Researcher: How does a minibinder grip a surface that mixes exposed backbone, greasy patches and charged arginines? The target is bacterial tRNA-specific adenosine deaminase.

Target sequence: MRSDFDEKFMRHALSLADKAESLGEIPVGAVLVDSEGNILGEGWNFSITENDPTAHAEIVALRNAAKKVQNYRLLNTTLYVTLEPCTMCAGAILHSRIQRLVFGASDYKTGAVGSRFHFLMIIK

Starting binder: DEDDFLAEYVLKAKLSNGKEVYARMRIFEHKNGIFYVIDFYGEDDDESVYYKQKLLYIFLSLIQ

Structure prediction before any mutation:
Amino acid sequence: MRSDFDEKFMRHALSLADKAESLGEIPVGAVLVDSEGNILGEGWNFSITENDPTAHAEIVALRNAAKKVQNYRLLNTTLYVTLEPCTMCAGAILHSRIQRLVFGASDYKTGAVGSRFHFLMIIK
Amino acid sequence: DEDDFLAEYVLKAKLSNGKEVYARMRIFEHKNGIFYVIDFYGEDDDESVYYKQKLLYIFLSLIQ
């Protein structure tokens, strides 16, 4: 697996996070990619827009990919997400049977109170 | 550089039927940031998925 593929798709996920922010959502983006580099599903945070507390970027990307391929098992794929997955999303991720998970580090002092987000792939 | 990771962790779980699952987390540093890559290995039946989830939870707890 080449690291420049990972950088490319993390940058794509960051652009989706920017879209979420422009819509008043938490700036998290995700993209699911097959072994050939084709994007199967994209997602950004939709919780406020959809009044859906489970509509995190990862969940949206997985749902969109599963609908596109008409299979909930997303074998031999990589999920790129701009932020460390929460417990709910970690569960959903493995239910989808993805092979690889790539995410940026988060530098939180506290996990229980409002946290700032760090996108380690945000570079000039 | 793909081969220059900061750290590598491998966790394994043995299933009741003798099958194994494992996961490998590699931590990368570029001049622009740190990211994590987790690969999952083993079958994709329900029991295997359950144990892969446990391995993922362990990796996420190590990052905190």

Modeller: Backbone needs hydrogen bonds, greasy patches need cover, and charges need partners or water. All structures and outcomes here are computed, not measured. Each candidate makes swaps in the parent, the best binder so far.

Researcher: What about D39->Y? The binder's strand residue D39 forms a salt bridge with target R100.

Modeller: It is predicted to be harmless but no improvement, so the parent stays. Tyrosine hydrogen-bonds to R100 and lies against it, perhaps compensating for the lost bridge.

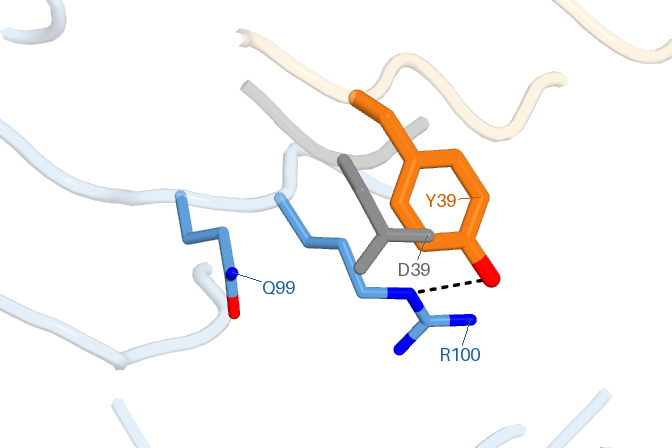
D39->Y beside target Q99 and R100, with the old side chain gray, the new orange and the target blue. These views use one predicted model apiece and draw its polar contacts as dashes; the text follows the consensus of the predictions, so the two can differ.

Researcher: And I34->V with Q53->F? I34 pairs backbones with target A105; helix residue Q53 touches target L94 and hydrogen-bonds to target G91's backbone.

Modeller: No change is expected. V34 keeps the pairing and reaches target T110. F53 covers target A90, G91 and L94, possibly trading the hydrogen bond for packing.

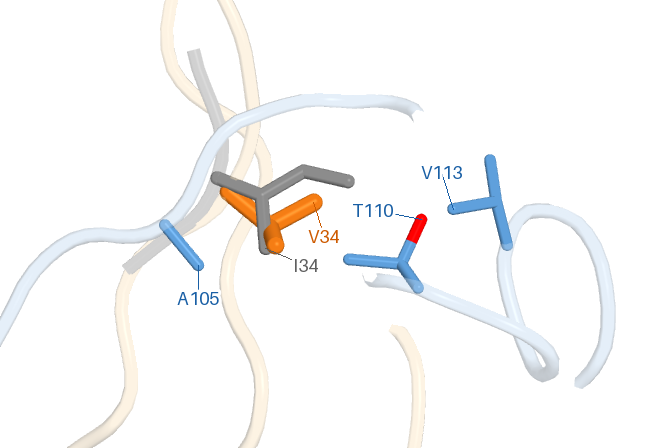
I34->V near target A105, T110 and V113.

Researcher: G33->K with V37->L? On this strand, G33 has no steady partner, while V37 touches target V102.

Modeller: The pair is predicted to be harmless, without benefit. Lysine finds no lasting contact, and leucine apparently does valine's job against V102.

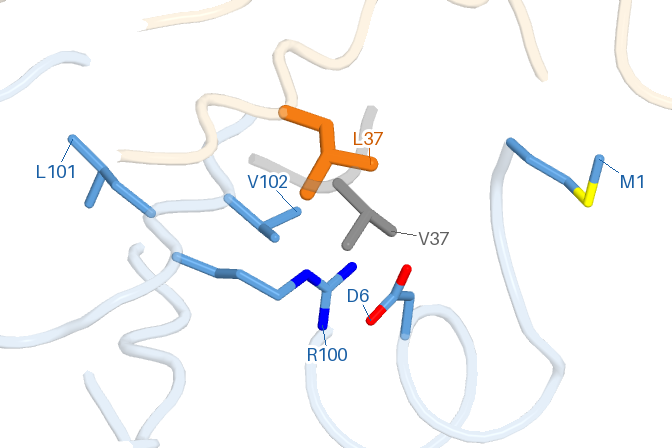
V37->L near target R100, L101 and V102.

Researcher: G33->A with F40->L? Unlike the unengaged G33, F40 rests on target L94 and pairs backbones with target Q99.

Modeller: This is expected to hurt. A33 grazes target F119. L40 keeps the pairing, but it and binder K52 lose L94. Uncovering that leucine may be the cost, though neither swap is isolated.

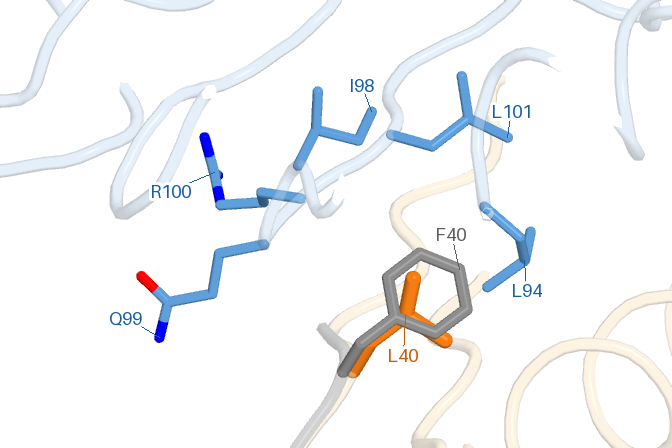
F40->L near target L94 and Q99.

Researcher: I38->F? This strand residue pairs backbones with target L101 and nestles against target L101 and F103.

Modeller: Predicted binding is about the same. Phenylalanine keeps those contacts as the binder shifts, suggesting room for a larger hydrophobic group.

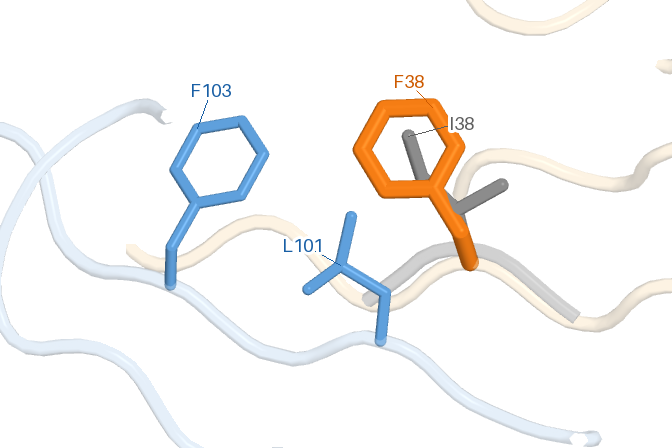
I38->F beside target L101 and F103.

Researcher: F28->Y with D46->E? Strand residue F28 has no regular partner; helix residue D46 forms a salt bridge with target R97.

Modeller: The pair is predicted to be helpful, and this becomes the parent. Y28 still lacks steady contact, E46 keeps the bridge, and binder Q53 settles against target G91. Glutamate's reach may allow better seating, but neither swap can take sole credit.

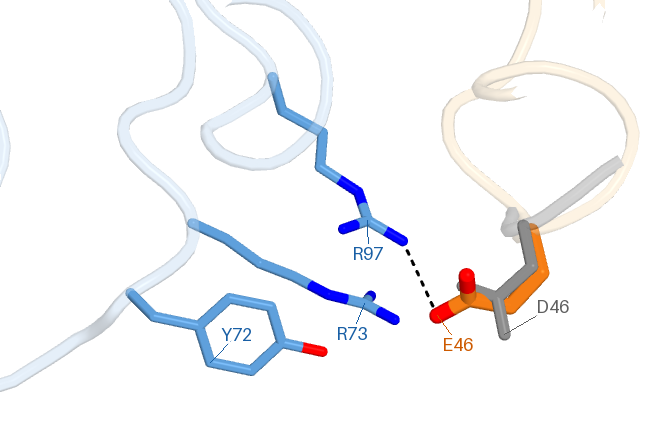
D46->E near target Y72, R73 and R97.

Researcher: What about I34->V alone, where the backbone pairs with target A105?

Modeller: It is predicted to be harmless and is not kept. The pairing survives, presumably because it doesn't need isoleucine's extra carbon.

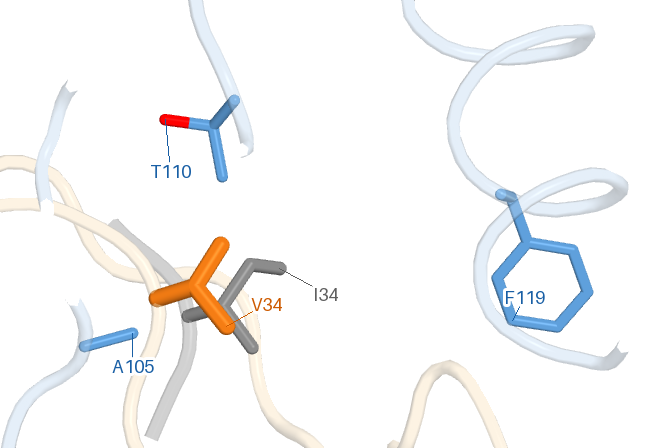
I34->V near target A105, T110 and F119.

Researcher: N32->M with Q53->E? Loop residue N32 touches target Y108. Q53 contacts target G91 and L94, and hydrogen-bonds to target G91 and H95.

Modeller: This is expected to be a stronger binder, and both swaps carry forward. M32 lies against target R11, and binder F35 moves from target V102 to M10. E53 keeps the packing without the hydrogen bonds. Better packing around the loop could explain the gain, but the swaps' effects aren't separated.

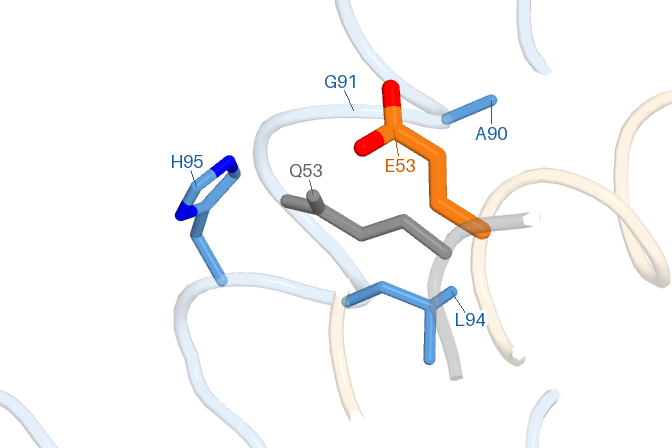
Q53->E near target G91, L94 and H95.

Researcher: K31->E with I38->M? Loop residue K31 bridges to target E7 but sits near the positive target R11. I38 now only pairs backbones with target L101.

Modeller: The predicted effect is neutral. E31 hardly reaches either partner, while M38 adds packing against target L101 and F103. Gains and losses may cancel.

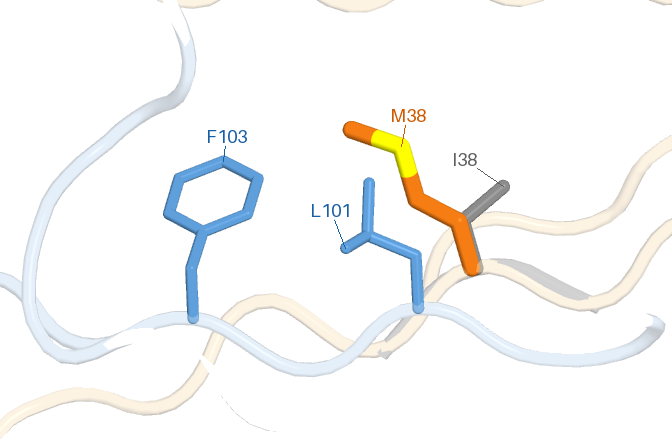
I38->M beside target L101 and F103.

Researcher: D44->R with V49->L? Loop residue D44 touches target L75 and R97, with a backbone hydrogen bond to the latter. Helix residue V49 touches target L94 and R97.

Modeller: This is expected to be a far weaker binder. R44 retains only L75, and L49 only R97. A positive charge near that arginine, extra bulk on the helix, or both may unseat this region.

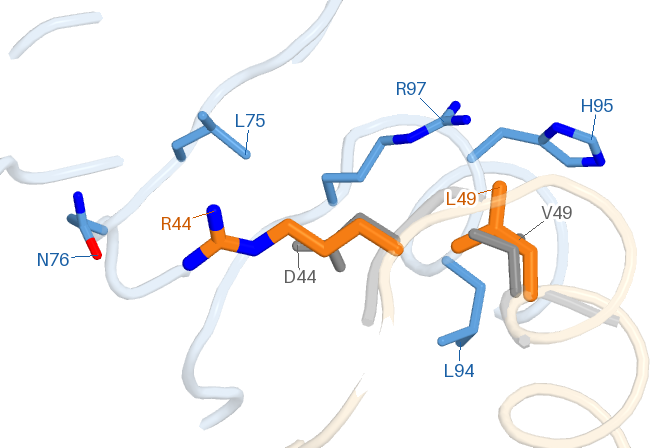
D44->R and V49->L near target L75, L94 and R97.

Researcher: K31->Q with L60->M? K31 bridges to target E7 near target R11; helix residue L60 rests on target E84 and F103.

Modeller: They are predicted to be harmless, with no gain. Q31 skims both partners, and M60 turns to target A90. Losing an attraction and a repulsion together may balance out.

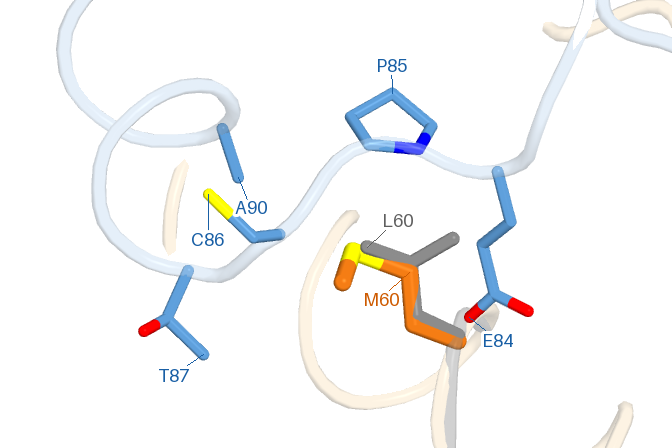
L60->M near target E84, T87 and A90.

Researcher: Y9->F with M25->F? Strand residue Y9 touches target M121 and hydrogen-bonds to its backbone. M25 has no steady target contact.

Modeller: The pair is predicted to be harmful. F9 moves to target I123, while F25 stays unengaged. The lost hydrogen bond is a plausible cause, though F25 could disturb the binder's fold.

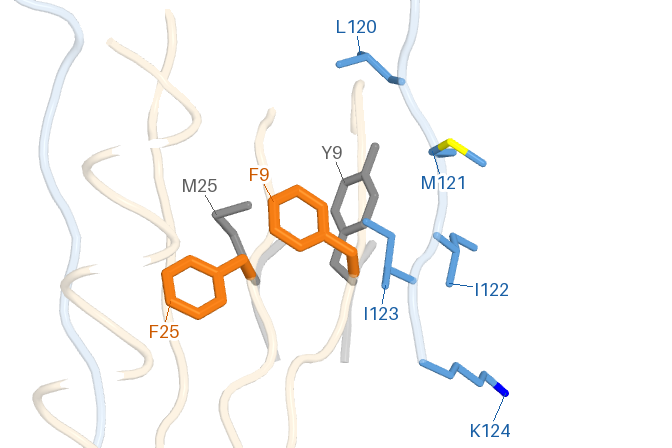
Y9->F and M25->F, with target M121 and I123.

Researcher: L62->M? This helix residue just brushes target M121.

Modeller: No real difference is expected. Methionine makes no lasting contact, so the position seems peripheral.

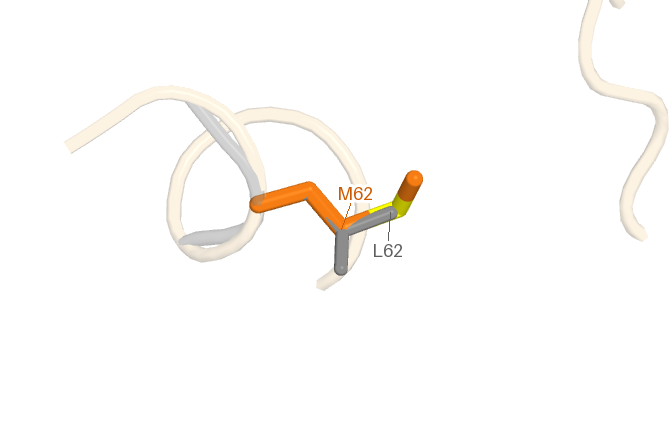
L62->M, with no target residue close enough to draw.

Researcher: A7->K, at a strand position with no steady partner?

Modeller: It is predicted to be harmless, and the parent stands. Lysine reaches target S115, apparently too modest a contact to matter.

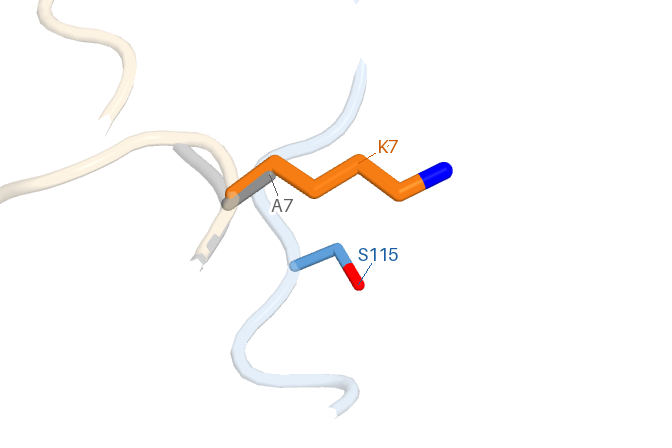
A7->K beside target S115.

Researcher: E8->D with Q64->L? Strand residue E8 has no consistent contact; terminal Q64 hydrogen-bonds to target E84.

Modeller: They are expected to hurt. D8 meets target H118, but L64 only grazes E84. Leucine's side chain cannot hydrogen-bond, which may contribute.

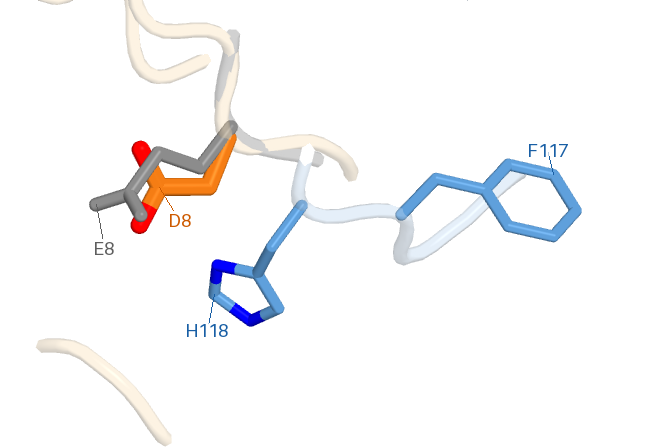
E8->D near target F117 and H118.

Researcher: I34->E with E46->M? I34 now packs against target A105 as well as pairing with it; E46 only brushes target R97 in this parent.

Modeller: This is expected to be a weaker binder. E34 keeps the pairing but loses the packing, and M46 skims target H95 and R97. Either a charge at a greasy contact or a missing acid near R97 could be responsible.

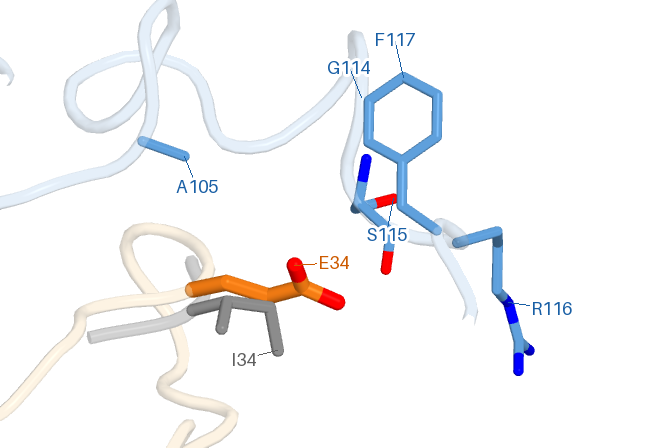
I34->E near target A105, R116 and F117.

Researcher: E53->I? The glutamate lies against target G91 and L94.

Modeller: It is expected to help, giving a new parent. Isoleucine covers the same residues, while binder V49 gains target H95 and binder L6 pairs backbones with target R116. A compact hydrophobic group probably suits this patch better than a charge. Greasiness alone may not suffice, since the earlier F53 candidate brings no gain.

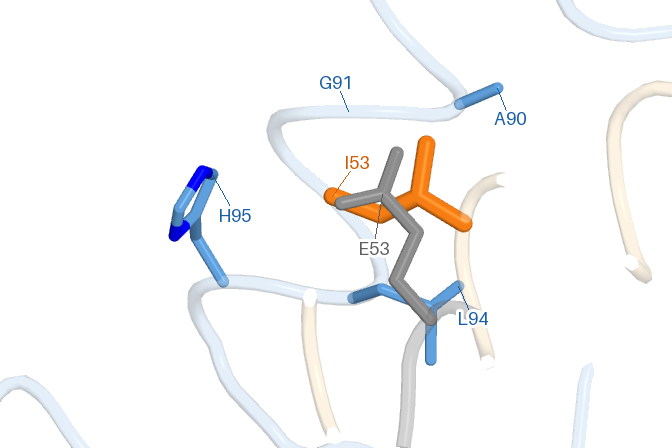
E53->I near target G91, L94 and H95.

Researcher: F5->Y with K54->Q? Loop residue F5 grazes target R116; helix residue K54 has no steady partner.

Modeller: Predicted binding is unchanged. Y5 leans on R116 and Q54 stays free. Binder L6 loses its backbone pairing, perhaps offsetting the new contact.

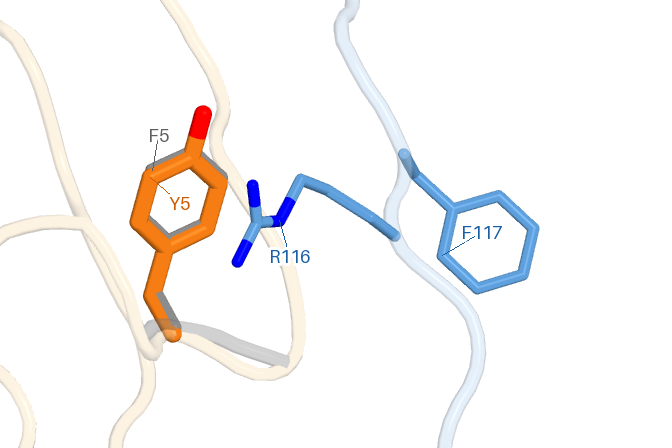
F5->Y near target R116 and F117.

Researcher: A7->K with F35->Y? A7 now brushes target S115 and F117; strand residue F35 rests on target M1 and M10.

Modeller: The pair is predicted to be harmful. K7 has no stable contact, Y35 leaves the methionines for target V102, and binder L6 and E8 lose backbone pairing. Since A7->K alone is neutral in an earlier parent, suspicion falls on tyrosine's hydroxyl in a greasy spot.

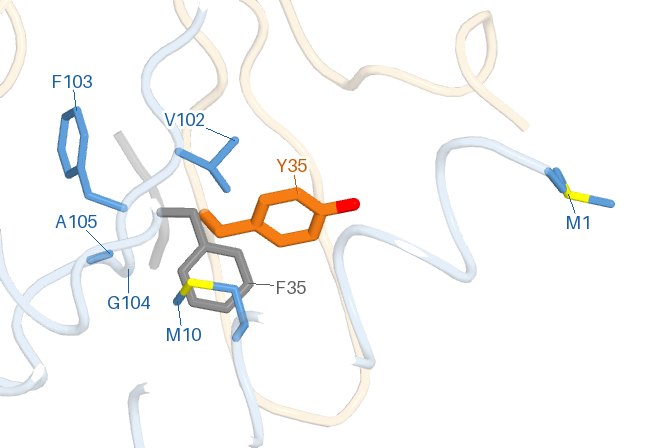
F35->Y near target M1, M10 and V102.

Researcher: Which design comes out best overall?

Modeller: The one carrying F28->Y, N32->M, D46->E and Q53->I, reached through glutamate. It is expected to be a far stronger binder than the start, with a confidently modelled interface.

Final binder: DEDDFLAEYVLKAKLSNGKEVYARMRIYEHKMGIFYVIDFYGEDDEESVYYKIKLLYIFLSLIQ

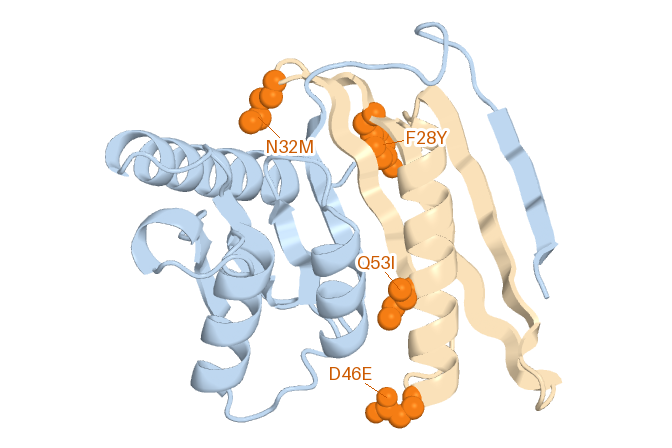
The final complex, with the target pale blue, the binder pale orange and changed side chains as orange spheres.

Researcher: What does this target want from a binder?

Modeller: The predictions favor backbone pairing along two stretches: binder positions 34 to 40 against target Q99 to A105, and 6 to 12 against target R116 to I123. Hydrophobic side chains supply the cover, with binder F40, V49, I53 and L56 around target L94, and binder M32 and F35 at target M10. Polar partners complete the site: binder D44 and E46 beside target R97, and binder Q64 at target E84. Binder positions 37, 38 and 60 tolerate other hydrophobic residues, and 39 accepts tyrosine.

The predictions most disfavor arginine at binder position 44 combined with leucine at 49. More tentatively, because these swaps come with partners, they argue against shrinking F40, adding polarity at 34 or 35, removing the acid at 46, and stripping hydrogen-bonding groups from 9 or 64.